The starting design was a nanobody that sat against the RNA-binding protein HI_1333 of Haemophilus influenzae, reaching it mainly through CDR3, with support from CDR1 and CDR2.

Target sequence: MTTLSTKQKQFLKGLAHHLNPVVMLGGNGLTEGVLAEIENALNHHELIKVKVAGADRETKQLIINAIVRETKAAQVQTIGHILVLYRPSEEAKIQLPRK

Starting nanobody: EVQLVESGGGLVQPGGSLRLSCAASGRTSSIWQMAWFRQAPGQEREFVAGIIWLGGSTLYADSVRGRFTNSRDNSKNTLYLQMNSLRAEDTAVYYCAAARAISRNLLPNPEQYSYWGQGTLVTVSS

Predicted structure:
Amino acid sequence: MTTLSTKQKQFLKGLAHHLNPVVMLGGNGLTEGVLAEIENALNHHELIKVKVAGADRETKQLIINAIVRETKAAQVQTIGHILVLYRPSEEAKIQLPRK
Amino acid sequence: EVQLVESGGGLVQPGGSLRLSCAASGRTSSIWQMAWFRQAPGQEREFVAGIIWLGGSTLYADSVRGRFTNSRDNSKNTLYLQMNSLRAEDTAVYYCAAARAISRNLLPNPEQYSYWGQGTLVTVSS
């Protein structure tokens, strides 16, 4: 599981501000295919936005919890329907500030 | 890896009752929906009943609504199918399936299930 300090989260929020979602969930919810897309996106970009649309508040929370559990990514931020995830790759493309 | 083992099939007279069990083992914490499917000779596999593990949301095929009931024992990771008022047309091999999916729209779709049991035969005959 990826653990981030407050400073590290603020840094990542700043980097994520201008990003567009790279994975979008619709009415079909969270599927194995969607989860695979998220895994691939995390491996390539380390910091991504996922749009969780088409679900009520309770279902949205279940989906978010499942994504975080399965990917072991850090939940940087959730605003409306946008989930911001960070997981370092082997290449460590993003350099986090010290804690 | 998840393993599913069905049990409880058998021969029963029309109007009778039977309870099927599906025991899940292995990495079961990532299973978010489970379902029963059935297949009669010469026919495609058809959806019977399904459940989203979290929240307990259920869906039944029209042909079994009111007669069949899904239930779950979380302590044993076991899914049950209570079948009442059985008819000859309920004769089939019944399969348990499990998936990492969260959506009622996907419960009836066999393509969304990655884990399948071996099946248990139910025969409804005089």

All structures and outcomes here were computed, and none was measured in an experiment. Numbering runs sequentially along each chain rather than following an antibody scheme.

In CDR3, R100 formed salt bridges with the target's helical residues E32 and E70, and also shared a backbone hydrogen bond with E32. I102 paired backbone to backbone with target L30 and laid its side chain against L30 and I63. N105 hydrogen-bonded to the backbone of target G27, and L106 rested on target N28, both in a loop. From CDR1, W32 covered target L30, L35, A66 and E70, while the backbone of S29 hydrogen-bonded to target R69. CDR2 contributed L54, which leaned on target L62.

The first step combined R100->K, I102->M and L106->H in CDR3, and was predicted to be very harmful. The variant could not be placed reliably on the target. Lysine keeps the charge but lacks the broad guanidinium that had served target E32 and E70, and methionine is more flexible than the isoleucine beside target L30 and I63. Either could have mattered, as could replacing the leucine on target N28.

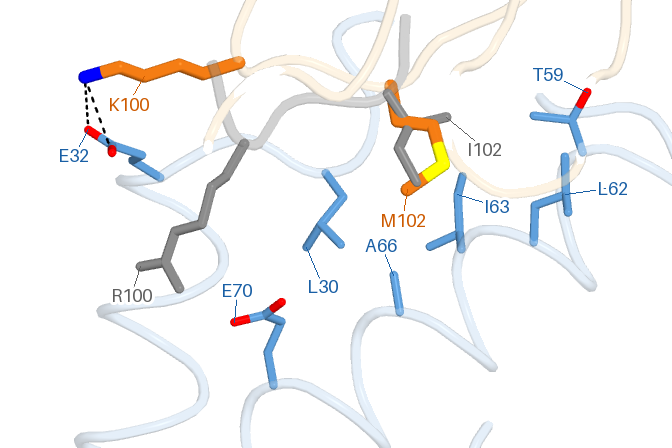
I102->M and R100->K near target L30, E32, I63 and E70, with old side chains gray, new ones orange and target residues blue. Only one of the repeated predictions is pictured each time, with dashes for its possible hydrogen bonds; the text follows the consensus of the predictions, so the two can differ.

S103->R, alone in CDR3, came out behind the starting design in the prediction. The serine had only grazed target G27, N28 and G29, and with arginine no dependable binding mode emerged. A long, charged side chain may be hard to fit so close to the target's backbone.

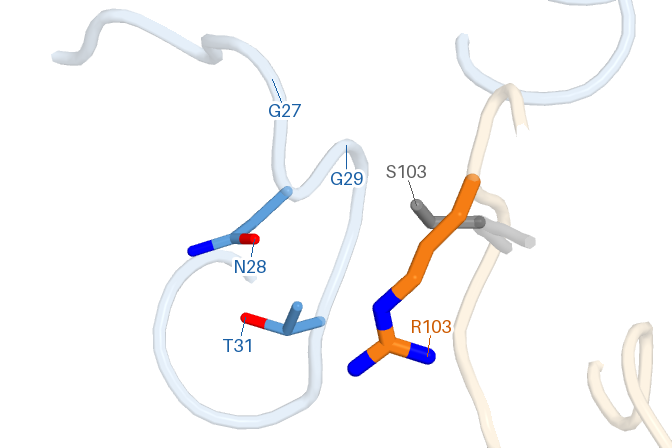
S103->R beside target G27, N28, G29 and T31.

Pairing S57->I in CDR2 with N105->Q in CDR3 was predicted to be helpful, and this variant became the current lead. S57 had made no consistent contact, whereas isoleucine lay against target E58 and L62. Q105 gave up the hydrogen bond to target G27 and only brushed it, while the nanobody's R104 gained a salt bridge to target D56. The added hydrophobic cover on the helix is a plausible reason, though neither mutation was tested alone.

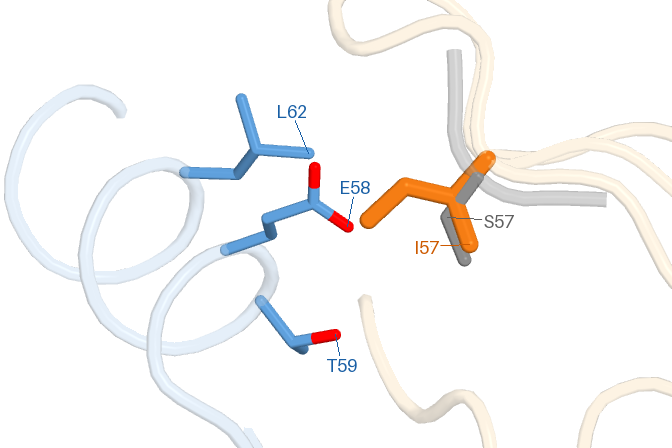
S57->I near target E58, T59 and L62, with the old binder laid onto the new pose.

With A101->V in CDR3, the nanobody was predicted to bind more tightly, and the valine was kept. Alanine had just reached target L30, and valine made light contact with target N28, L30 and T31. Its two extra methyl groups probably filled a little space along this loop.

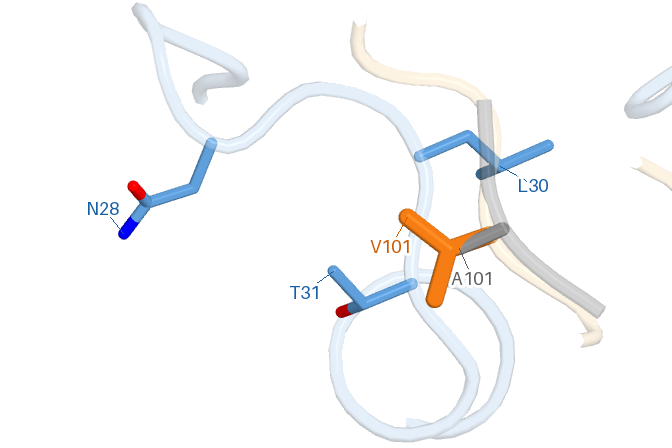
A101->V beside target N28, L30 and T31.

The predicted effect of V101->I with S103->A was negative. Isoleucine settled more firmly on target T31 than valine had. However, S103 in the current lead hydrogen-bonded to the backbone of target G27, and alanine, lacking a hydroxyl, merely skimmed G27, N28 and G29. The lost bond may have outweighed the closer packing.

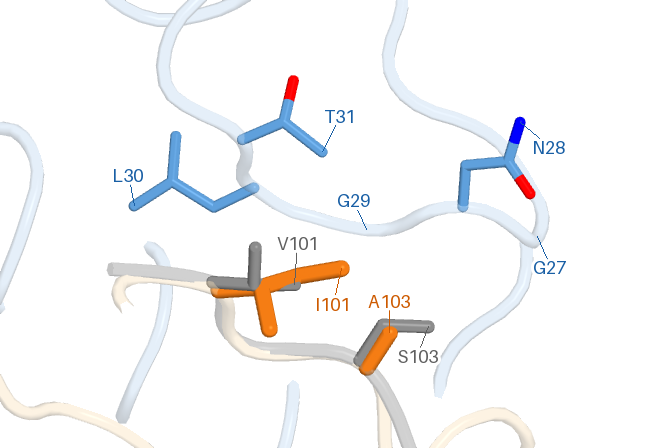
V101->I and S103->A along the target loop from G27 to T31.

R100->F with I102->L fell far behind in the prediction and yielded no trustworthy complex. Phenylalanine cannot replace arginine's salt bridges to target E32 and E70, and leucine branches differently from the isoleucine that fitted against target L30 and I63. Lost charge pairing is an obvious suspect, but the two effects could not be separated.

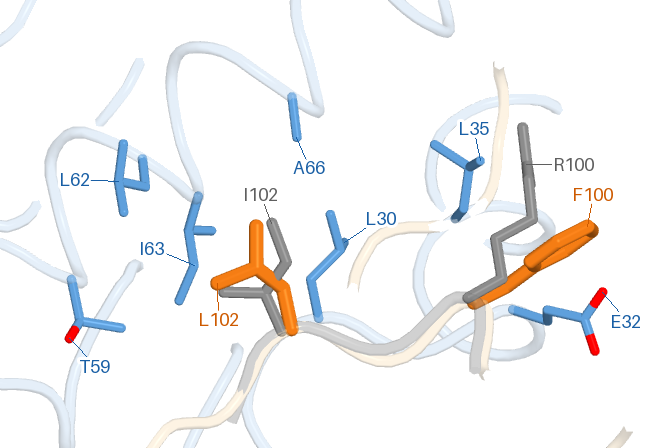
I102->L and R100->F near target L30, E32, L35 and I63.

The next step brought W32->S, I57->V and S103->P, one in each CDR, and was predicted to be strongly harmful. Its position on the target was uncertain. Serine removed the large ring that had covered target L30, L35 and E70, valine shortened the side chain on target E58 and L62, and proline took away the hydroxyl available to target G27. Any of these losses might have contributed.

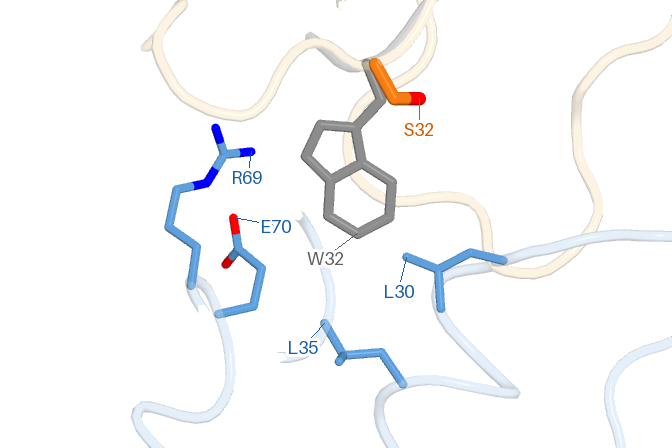
W32->S near target L30, L35, R69 and E70, with the variant laid onto the earlier design's pose.

L54->S in CDR2, together with R104->K and L106->Q in CDR3, came out far ahead in the prediction, and all three passed into the current lead. L54, which by then lay against target R69, became a serine that only grazed target L62. K104 preserved the salt bridge to target D56, and Q106 lightly touched target G27 and N28 where leucine had rested on N28. Elsewhere, the nanobody's S103 closed onto target N28 and its W32 lost target L35. These contacts do not readily explain so large a gain, although polar side chains may suit the edges of the site better than leucines.

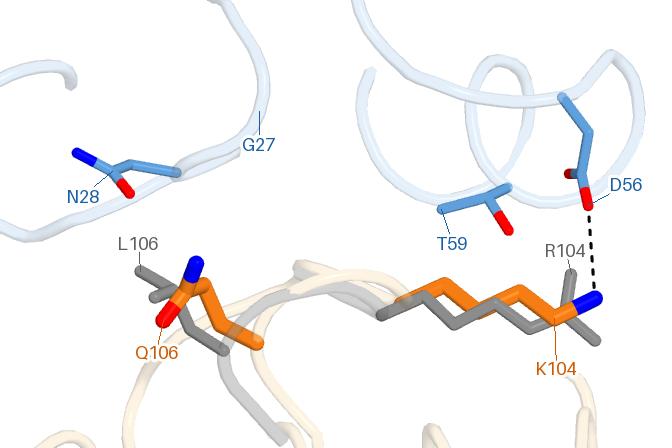
R104->K and L106->Q near target G27, N28, D56 and T59.

After V101->A and I102->L, binding was predicted to be much weaker. Alanine still met target T31. Leucine kept the backbone hydrogen bond to target L30, but its side chain shifted from target L30 and I63 to L62 and I63. In CDR2, I52 lost its contact with target L62 and I57 its contact with target T59. Leucine may have crowded CDR2 off the helix, though this step also undid the valine that had helped earlier.

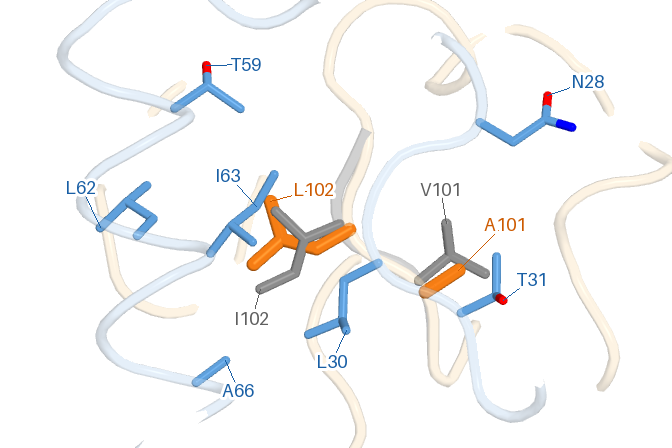
I102->L and V101->A near target L30, T31, L62 and I63.

S54->G, I102->F and E111->G together had a large negative predicted effect, and no reliable placement was found. S54 had been barely in reach of target L62, and E111 in CDR3 had no lasting target contact. That casts suspicion on fitting an aromatic ring into the isoleucine's space by target L30 and I63, although two new glycines could also have loosened the loops.

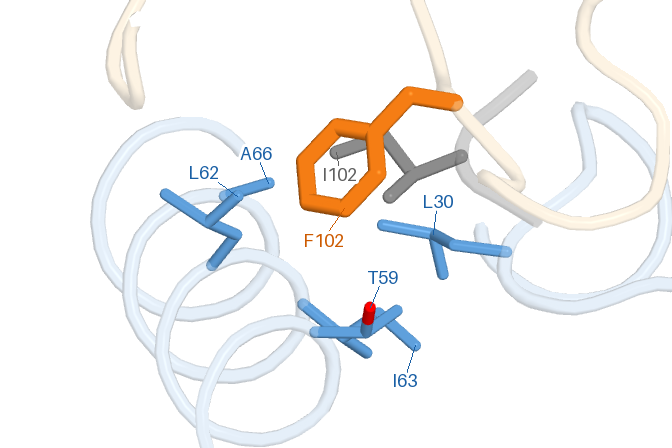
I102->F among target L30, T59, L62, I63 and A66.

G55->P, a single mutation in CDR2, was predicted to be very harmful. Glycine had sat at the fringe of target E58 and L62, and proline made fuller contact with L62, so the contacts do not account for the result. The loop may need a backbone conformation that glycine allows and proline forbids.

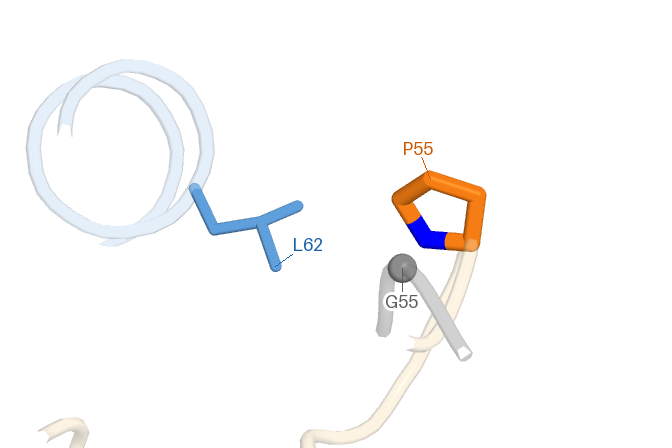
G55->P next to target L62.

Changing CDR2 by I52->V, S54->D and I57->F left the variant well behind in the prediction. Aspartate, replacing a serine that had little contact, gained a salt bridge to target R69. But valine scarcely reached target L62, on which I52 had rested, and phenylalanine held none of I57's contacts with target E58, T59 and L62. An exposed charge pair was apparently poor compensation for uncovering the helix.

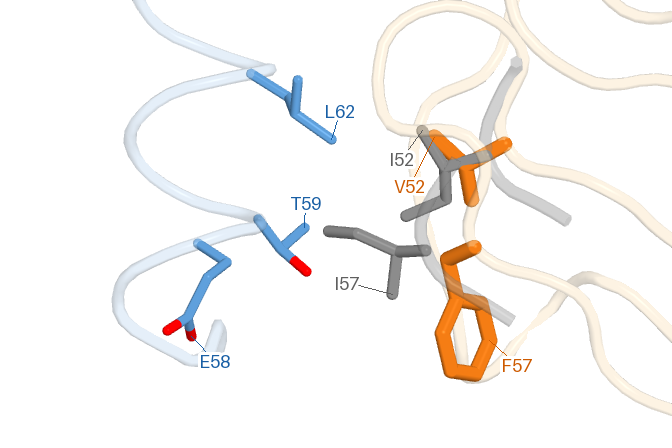
I57->F and I52->V near target E58, T59 and L62.

The variant carrying S54->L, G55->A and V101->F was predicted to bind far more weakly and could not be docked with confidence. All three mutations added bulk, two in CDR2 beside target L62 and one where valine had lain on target T31. Crowding is a reasonable guess, but leucine at 54 had been accommodated in earlier designs, and no single culprit could be identified.

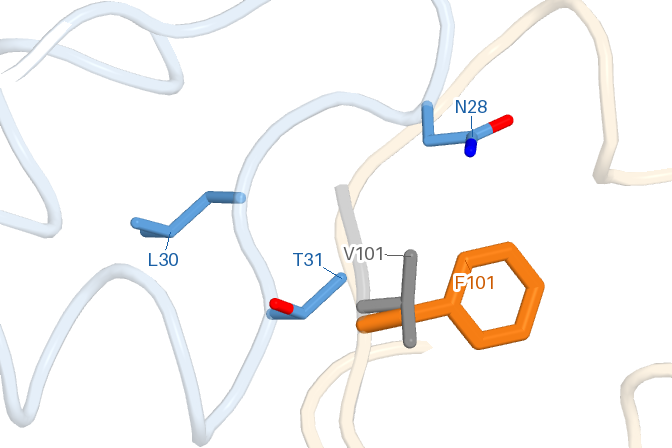
V101->F beside target N28, L30 and T31.

For W32->E, R100->E and V101->I, the predicted effect was strongly negative, with no credible arrangement of the complex. Glutamates replaced both the tryptophan on target L30 and E70 and the arginine paired with target E32 and E70. Repulsion from this acidic patch seems likely, and probably mattered more than the extra methyl beside target T31.

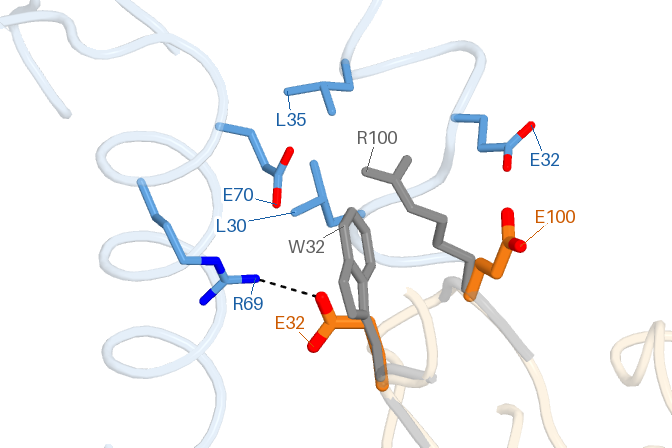
R100->E and W32->E near target L30, E32, L35, R69 and E70.

I57->L with V101->L was predicted to be markedly harmful. L57 retained target L62 but lost E58 and T59, and L101 only brushed target N28, L30 and T31, where valine had sat firmly on T31. The nanobody's W32 gained contacts with target T31 and L35 and a hydrogen bond to E70, while its S103 and Q105 drew away from target N28 and G27. The binder seems to have shifted, suggesting that beta-branched side chains fit better at one or both positions.

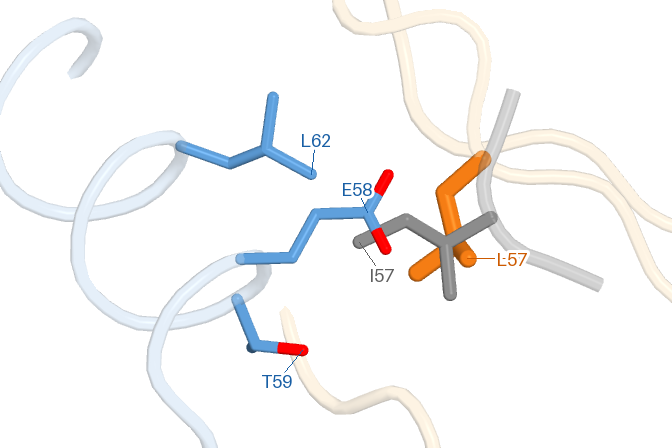
I57->L near target E58, T59 and L62.

I52->L, I57->E and S103->D came out far behind in the prediction, without a well-defined complex. Both isoleucines had covered target L62, and glutamate at 57 would bring a like charge next to target E58. Aspartate at 103 would be a poor substitute for the hydroxyl that bonded to the backbone of target G27 and lay close to N28. Their separate contributions remained unresolved.

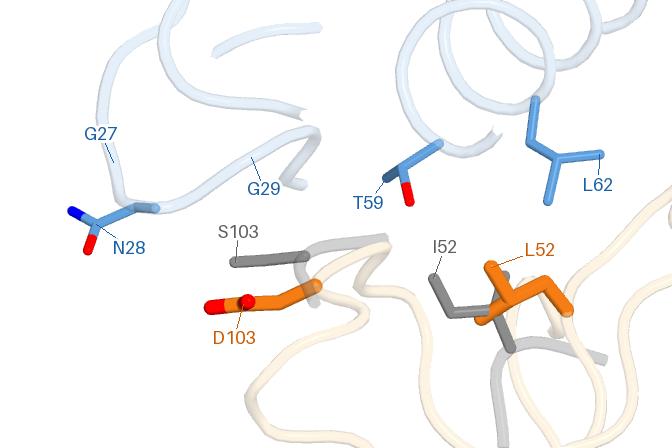
S103->D and I52->L near target G27, N28, G29, T59 and L62.

The best design overall carried L54->S, S57->I, A101->V, R104->K, N105->Q and L106->Q. It came out far ahead of the starting nanobody in the prediction, with a confidently modelled interface.

Final nanobody: EVQLVESGGGLVQPGGSLRLSCAASGRTSSIWQMAWFRQAPGQEREFVAGIIWSGGITLYADSVRGRFTNSRDNSKNTLYLQMNSLRAEDTAVYYCAAARVISKQQLPNPEQYSYWGQGTLVTVSS

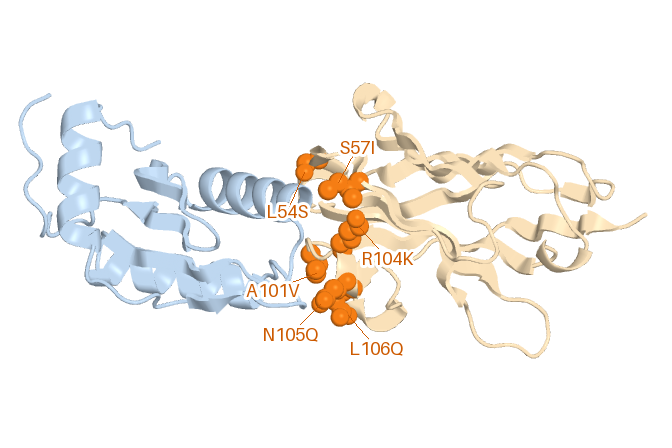
The whole final complex, with the target pale blue, the binder pale orange and the side chains that differ from the start as orange spheres.

Taken together, the predictions favored a hydrophobic centre with matched charges on either side. On the nanobody, that meant isoleucine at 102, against target L30 and I63 and backbone-bonded to L30, and tryptophan at 32 over target L30 and E70. Isoleucines at 52 and 57 covered target L62, with I57 extending to E58 and T59. Arginine at 100 paired with target E32 and E70, and a basic residue at 104 with target D56. Along the target's loop, the preference was for valine at 101 on T31 and a small hydrogen-bonding serine at 103 by G27 and N28. Polar residues at 54, 105 and 106 accompanied the gains.

The clearest things to avoid, each tested alone, were proline at 55 and arginine at 103. With less certainty, because the mutations came in groups, the predictions also disfavored acidic residues facing the target's glutamates, aromatic rings at 57 or 100 to 102, and leucine in place of the beta-branched residues at 52, 57, 101 and 102.